# Mutating a nanobody against the LeuA allosteric domain

The target is a Terrabacteria group protein containing the allosteric (dimerisation) domain of 2-isopropylmalate synthase, LeuA. The binder is a 124-residue nanobody. Nothing here has been made or assayed, so every structure and binding outcome is a computed prediction.

Target sequence, possibly one domain of the protein: MSARLKLEDVHCTVDGLVTVARVRLSHRGRSASGTASARTTEGIWRHVVAEAALSAVREIIDGNLDVTLDAVAEVGSGRHPIIVVTMAMGRGRNEVFLSGTASLQGDRVAAVAKAVLHGLNRWVEPFLAIAASSSSVGPRPSGPLPRIRSN

Starting nanobody: QVQLQESGGGLVQAGGSLRLSCAASGRTDSIFLMGWFRQAPGKEREFVATVIMSDGETVYADFVKGRFTLSRDNAKNMVYLQMNSLKPEDTAVYYCGAYLYNPGRTFDSAEPYWGQGTQVTVSS

Modelled complex:
């Protein structure tokens, strides 16, 4: 019973000298967006899209996911190129390195966001399961049914 | 700077196996991804199998379909490609490739570095 984030929309545009990206995610009727921007340089759009995807993940899980982007690379050419994203996640006083990949066919901007989600899926599942089961009523005195509008 | 040296290519009959090796030397601490690519006559070089150095994850091209296995020697900067159930379509020059972090450009991956390649020929 996995609950996965759905990629709804990805946009990346150059606004003058700035590259801007927006990623929108959904899960069971909830939706959240993330944005990122950087000064335009050659190839920066991959980083900007990846950062926007991370921002969207943080918003939709309404939790504290300590993940930073490490590298984004387009690997291969010809028929089967891929996007590789590497990330570092804080776990207590340590770091865990993780990666995600996606096929670079068709929508290249979406491929970067998908690679981020691929790398994070198993790490965000606990947050998504908690959010989906929350109720809006406060805690009960004797511990009957769980209730929450959690973060 | 990274230098890559491949070995293990050769001629084999369809259905056979080969094991390719690649040794990396130089600035190997800067490698974030390393692996195998191939180029058949008249075609572009294509991704085959790689390992991501930070987490050890291996990534395979779809056409591999479980026939090839990439492995890494933890003590050395070595990667291997075990190629089984070889088909004539696998005939190509196989290149070891490495992608390095660019110290001055955190998110613009450096251009890949290539070995000289090793020929794999699969006869039917």
């Amino acid at each position: 019973m996995s609950a996965r984030l759905k990629l709804e929309d990805v946009h990346c545009t150059v606004d003058g000298l700035v590259t801007v990206a927006r990623v929108r995610l959904s899960h069971r009727g909830r939706s959240a967006s993330g944005t990122a921007s950087a000064r335009t340089t050659e190839g920066i759009w991959r980083h900007v899209v990846a950062e926007a995807a991370l921002s969207a993940v943080r918003e939709i899980i309404d939790g504290n996911l300590d993940v930073t982007l490490d590298a984004v690379a387009e690997v291969g050419s010809g028929r089967h190129p891929i996007i590789v994203v590497t990330m570092a996640m804080g776990r207590g006083r340590n770091e865990v390195f993780l990666s995600g990949t996606a096929s670079l066919q068709g929508d290249r901007v979406a491929a970067v966001a998908k690679a981020v989600l691929h790398g994070l899926n198993r790490w965000v599942e606990p947050f998504l399961a908690i959010a989906a089961s929350s109720s809006s009523v406060g805690p009960r005195p004797s511990g009957p049914l769980p209730r929450i509008r959690s973060n | 700077q990274v230098q890559l040296q491949e070995s293990g290519g050769g001629l084999v009959q369809a259905g056979g196996s080969l094991r390719l090796s690649c040794a990396a030397s130089g600035r190997t601490d800067s490698i974030f991804l390393m692996g195998w690519f191939r180029q058949a006559p008249g075609k572009e070089r294509e991704f085959v199998a790689t390992v991501i150095m930070s987490d050890g994850e291996t990534v395979y091209a779809d056409f591999v379909k479980g026939r090839f296995t990439l492995s890494r020697d933890n003590a050395k900067n070595m990667v291997y490609l075990q190629m089984n159930s070889l088909k004539p379509e696998d005939t190509a020059v196989y290149y070891c490739g490495a992608y390095l972090y660019n110290p001055g450009r955190t998110f613009d991956s450096a251009e890949p570095y290539w070995g000289q390649g090793t020929q794999v020929t699969v006869s039917s």

Numbering runs sequentially along each chain and follows no antibody scheme. Target residues are always labelled as such; all others belong to the nanobody.

The starting design lies across the target's strands. In CDR1, F32 rests on target A73, and L33 on target V75 and V84. In CDR2, I52 meets target V84 and S99, S54 touches target F97, and D55 hydrogen-bonds to target S99. CDR3 reaches along target residues 69–76 through Y99, Y101, F107 and S109. The framework holds the loop that follows: F37 covers target V75 and G76, E44 and R45 hydrogen-bond to target G78 and S77 respectively, and E46 forms a salt bridge with target R79.

Each mutant is built from, and compared with, the best design so far, called the incumbent.

## 1. S54A/T106G

The S54A/T106G mutant, modelled with the target, is seemingly a far weaker binder. In the incumbent, S54 in CDR2 lies against target F97, while T106 in CDR3 only grazes target D70. The mutant has no reliable pose, so contacts cannot explain the loss. Glycine may loosen CDR3, but the two mutations are not separated here.

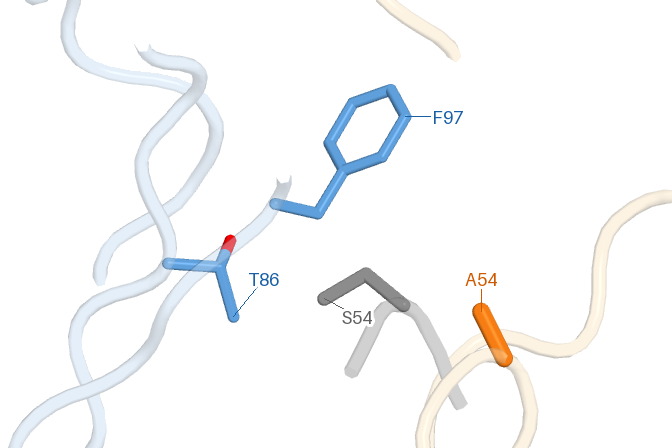
S54A overlaid on the incumbent's pose near target T86 and F97, with the old side chain gray, the new one orange and target residues blue. Each close-up shows one of several predicted models, with close polar atoms joined by dashes; the description keeps to bonds found in a majority of the models.

## 2. I52L/S109G

Under I52L/S109G, the interface is predicted to become much weaker. I52 normally sits on target V84 and S99, and S109 touches target A73 while hydrogen-bonding to the backbone of target V72. The mutant cannot be placed with confidence. Leucine moves a branch point and glycine removes a side chain, and either could disturb the fit.

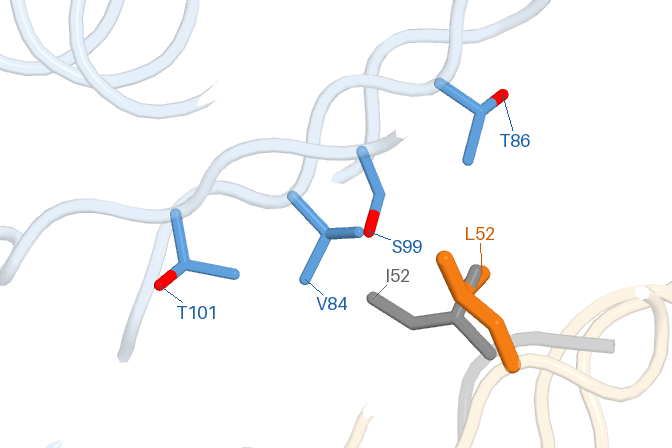
I52L overlaid on the incumbent's pose, with target V84, T86, S99 and T101.

## 3. L33R

L33R on the target: a large predicted impairment. L33 in CDR1 contacts target V75 and V84, and no dependable pose emerges with arginine. The likely difficulty is that two valines offer a charged group nothing to replace the water it sheds.

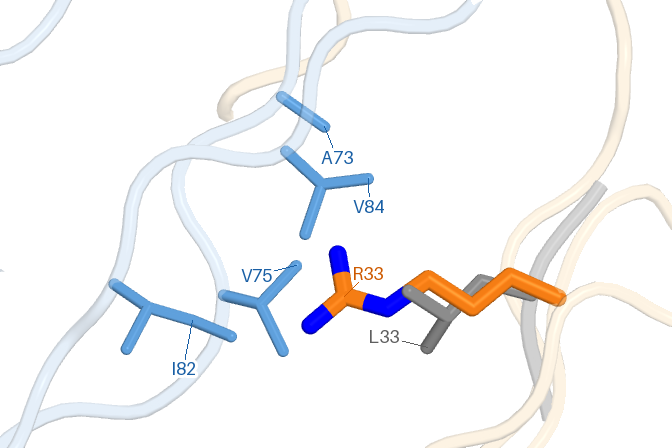
L33R superimposed on the incumbent's pose beside target A73, V75, I82 and V84.

## 4. D55Y

The computed outcome for D55Y, relative to the incumbent, is a heavy loss. D55 leans on target L98 and hydrogen-bonds to both the backbone and side chain of target S99. The mutant's placement is uncertain, but a bulky ring probably cannot reproduce those short polar links.

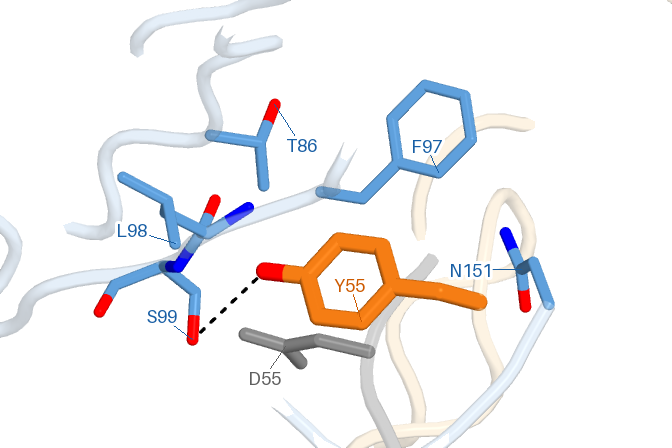
D55Y with target T86, F97, L98 and S99.

## 5. M53A/S54A

Modelled in the complex, M53A/S54A appears to be a stronger binder. Position 53 in CDR2 has no persistent target contact before or after, and A54 touches target F97 just as serine does. Alanine may suit that aromatic neighbour better, although the contacts do not explain the gain or assign it to either mutation. The result does cast suspicion on T106G in mutant 1. Both alanines carry forward.

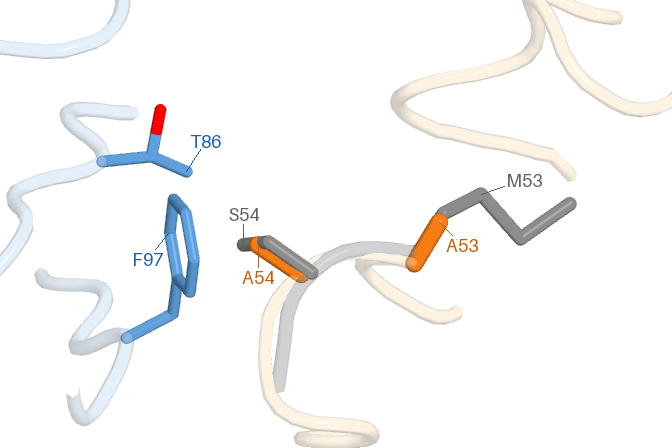
M53A and S54A, shown with target T86 and F97.

## 6. I52F/Y99F

With I52F/Y99F, the interface is expected to weaken greatly. I52 fits against target V84 and S99, while Y99 in CDR3 covers target V75 and hydrogen-bonds to the backbone of target G76. No trustworthy pose results. Crowding at 52 and the missing hydroxyl at 99 are both plausible causes.

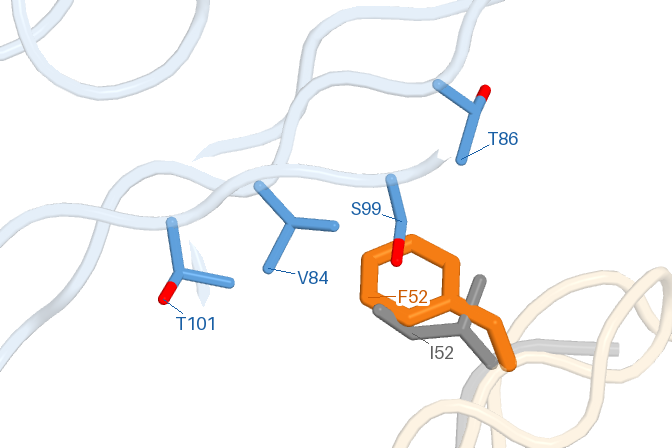
I52F laid onto the incumbent's pose among target V84, T86, S99 and T101.

## 7. A110I

A110I on the target: a predicted improvement. A110 in CDR3 makes no lasting contact, whereas isoleucine reaches target A71 and A73. Nearby, F107 gains a contact with target I44. The small target alanines apparently leave a nonpolar surface that a larger side chain can cover. A110I joins the incumbent.

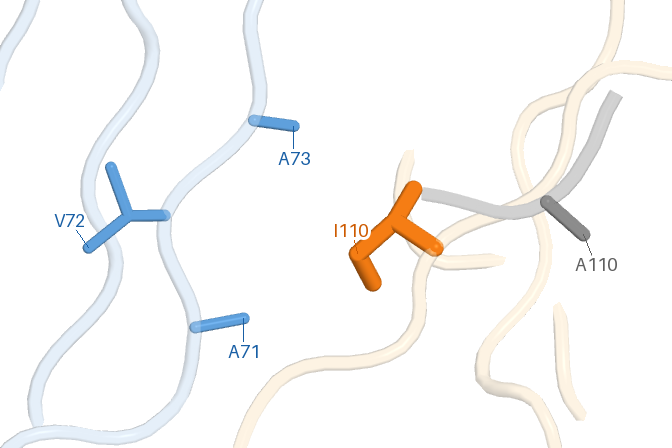
A110I beside target A71, V72 and A73.

## 8. I52P/A54T

Against the incumbent, the predicted result for I52P/A54T is a large loss. Beforehand, I52 contacts target V84 and S99, and A54 contacts target T86 and F97. Afterwards, the binding geometry is unresolved. Proline could distort the CDR2 backbone, and branched threonine could fit poorly at 54.

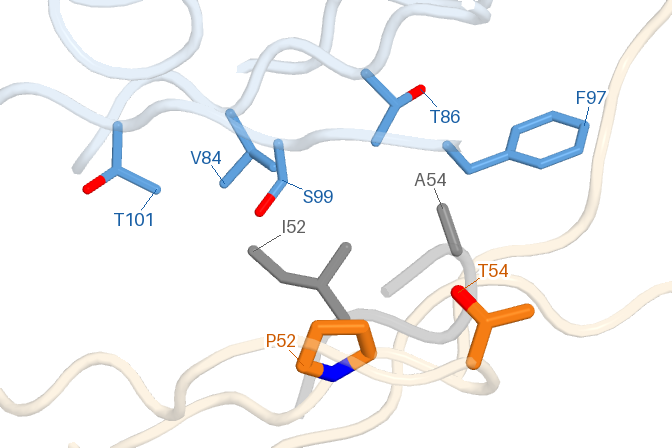
I52P and A54T overlaid on the incumbent's pose, with target V84, T86, F97 and S99.

## 9. Y99R/I110L

The modelled Y99R/I110L mutant looks like a much weaker binder. R99 hydrogen-bonds to the backbone of target E74, giving up tyrosine's contacts with target V75 and G76. L110 fails to keep isoleucine's hold on target A71 and A73. Elsewhere, F47 gains target V75 and F107 loses target I44. Both mutated sites shed nonpolar contact, so both may contribute.

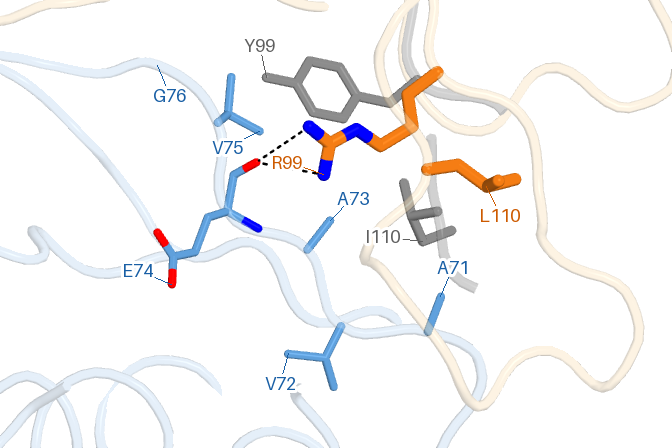
Y99R and I110L along target A71 through G76.

## 10. I52L

Under I52L alone, the computed interface becomes far weaker. Isoleucine's contacts with target V84 and S99 give way to an uncertain pose. Leucine has the same size and similar hydrophobicity, which suggests that shape matters here, perhaps the branch next to the backbone.

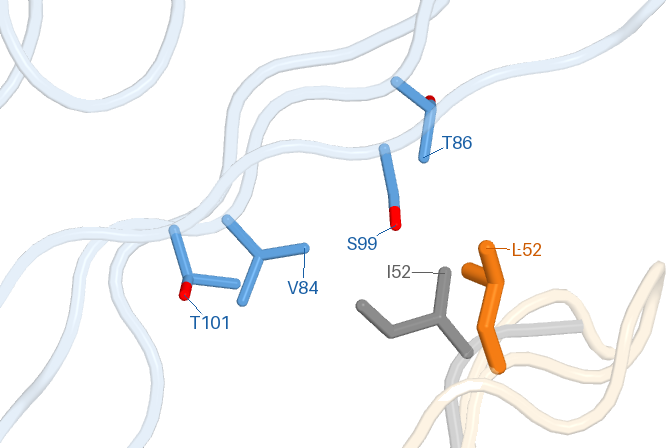
I52L superimposed on the incumbent's pose near target V84, T86, S99 and T101.

## 11. Y101D

Y101D on the target: a severe impairment is expected. Y101 in CDR3 rests against target D70 and hydrogen-bonds to it. Aspartate keeps no stable contact, and A54 also loses target F97. Repulsion between the two carboxylates is a reasonable explanation.

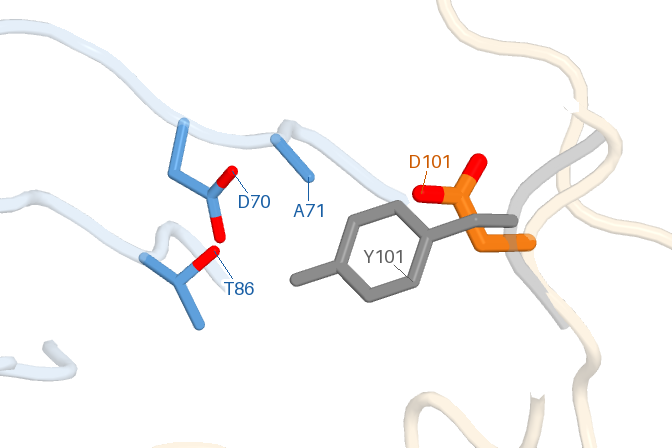
Y101D with target D70, A71 and T86.

## 12. Y101K/F107Y

The predicted outcome for Y101K/F107Y, compared with the incumbent, is a gain. K101 forms a salt bridge with target D70 in place of tyrosine's hydrogen bond. Further along CDR3, Y107 keeps phenylalanine's contacts with target helix residues I44 and H47, adds target E51 and L69, and hydrogen-bonds to that glutamate. Each mutation gives an acidic target residue a suitable partner, though their shares of the gain are unknown. Both carry forward.

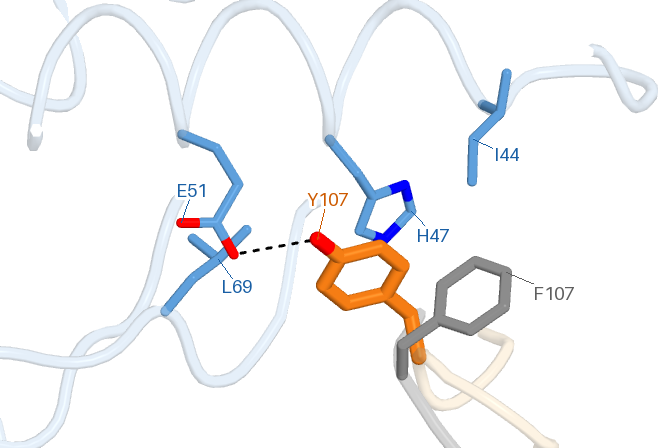
F107Y among target I44, H47, E51 and L69.

## 13. V59W/K101R

In the modelled complex, V59W/K101R seems to bind far more weakly. V59 in CDR2 touches target I82, whereas tryptophan lies against target T101 and H118. R101 preserves the salt bridge to target D70. However, F32 loses target V84, I110 loses target A73, and Y107 loses its hydrogen bond to target E51. These scattered losses suggest that one or both larger side chains strain the fit.

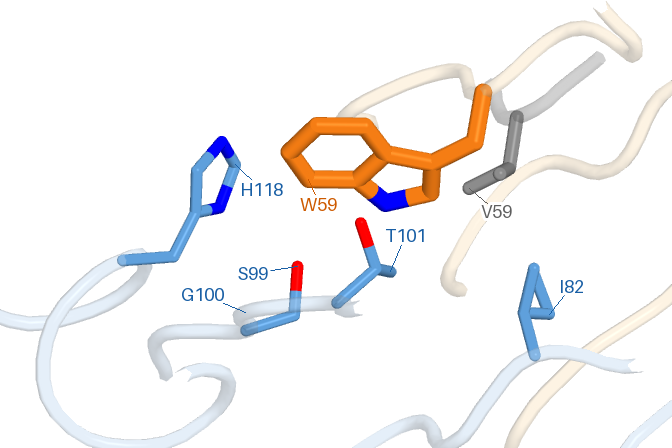
V59W with target I82, S99, T101 and H118.

## 14. I52L

With I52L on the current incumbent, the interface is again predicted to weaken sharply. This time the contacts are readable: leucine retains target V84 but loses target S99, and D55 no longer nestles against that serine either. Isoleucine may therefore help seat the surrounding CDR2 loop.

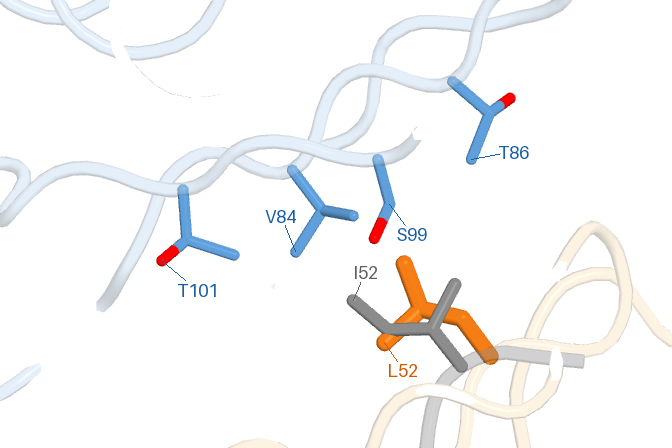
I52L beside target V84, T86, S99 and T101.

## 15. F32Y/A54L

F32Y/A54L on the target: a predicted wash. In the incumbent, F32 spans target A71, A73, V84 and T86. Tyrosine keeps these and adds hydrogen bonds to target T86 and the backbone of target A71. L54 retains target T86 and F97 and also reaches target D70. D55 gains target F97, while Y107 loses target L69. The added contacts may only repay the cost of burying polar groups. Neither mutation is kept.

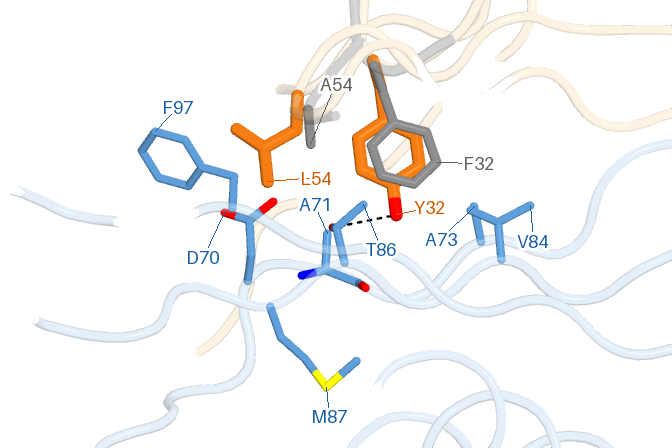
F32Y and A54L with target D70, A71, A73, V84, T86 and F97.

## 16. Y99R

Set against the incumbent, Y99R gives a large computed loss. Arginine again exchanges tyrosine's contacts with target V75 and G76 for a hydrogen bond to the backbone of target E74. The nanobody shifts: F47 gains target V75, but F32 loses target V84, L33 loses target V75, and F37 loses target G76. Tyrosine seems to anchor the arrangement of its neighbours.

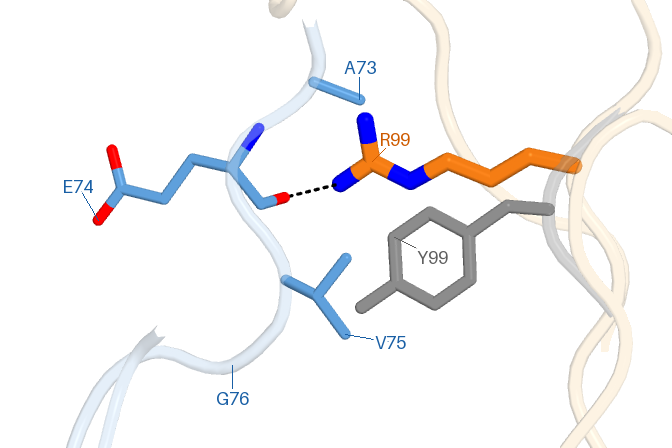
Y99R beside target A73, E74, V75 and G76.

## 17. F32I/Y99F

The F32I/Y99F mutant, as modelled, is seemingly a far weaker binder. The broad contact of F32 with target A71, A73, V84 and T86 shrinks to a glancing touch on target A71. F99 still covers target V75 but cannot hydrogen-bond to target G76, and A54 loses target F97. The shorter reach at 32, the absent hydroxyl at 99, or both could be responsible.

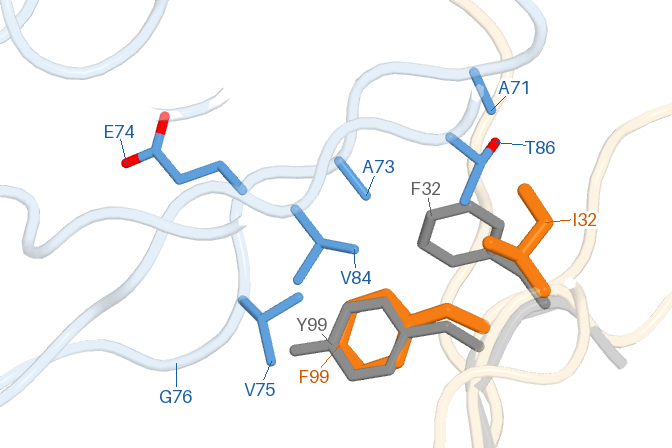
F32I and Y99F with target A71, A73, V75, G76, V84 and T86.

## The final design and what the target wants

The best design is mutant 12, which carries M53A/S54A/Y101K/F107Y/A110I. Its interface is modelled with confidence, and it is predicted to bind far better than the starting nanobody.

Final sequence: QVQLQESGGGLVQAGGSLRLSCAASGRTDSIFLMGWFRQAPGKEREFVATVIAADGETVYADFVKGRFTLSRDNAKNMVYLQMNSLKPEDTAVYYCGAYLKNPGRTYDSIEPYWGQGTQVTVSS

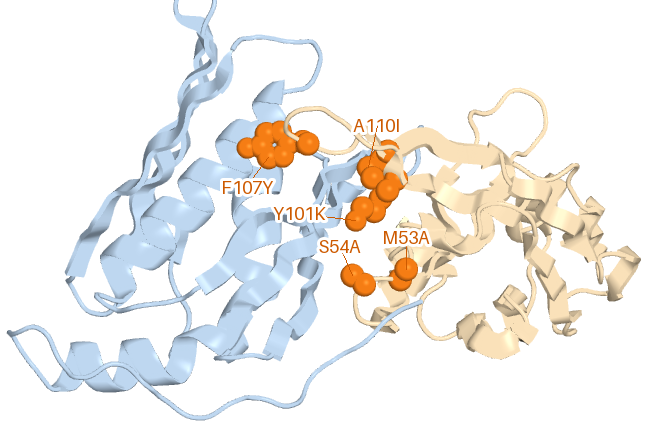
The whole final complex, with the target pale blue, the nanobody pale orange and side chains that differ from the start as orange spheres.

The predictions favor closely fitted nonpolar side chains over the target's strands: an aromatic ring at 32, leucine at 33 on target V75, isoleucine at 52 on target V84 and S99, and isoleucine at 110 on target A73. Shape appears as important as hydrophobicity, since even leucine is a poor substitute at 52. Position 54 looks more tolerant.

Around that patch, they favor specific polar partners: D55 for target S99, Y99 for the backbone of target G76, and, introduced together, K101 for target D70 and Y107 for target E51. Framework residues F37, E44, R45, E46, F47 and F63 engage the target's 76–80 loop and target I82, though none is varied here. Also unexplored are two like-charge pairings, R38 near target R79 and D108 near target D70.

The predictions argue against arginine at 33 or 99, tyrosine at 55, and an acid at 101. On the weaker evidence of paired mutations, they also discourage glycine at 106 or 109, tryptophan at 59, leucine at 110, and removal of the ring at 32 or the hydroxyl at 99.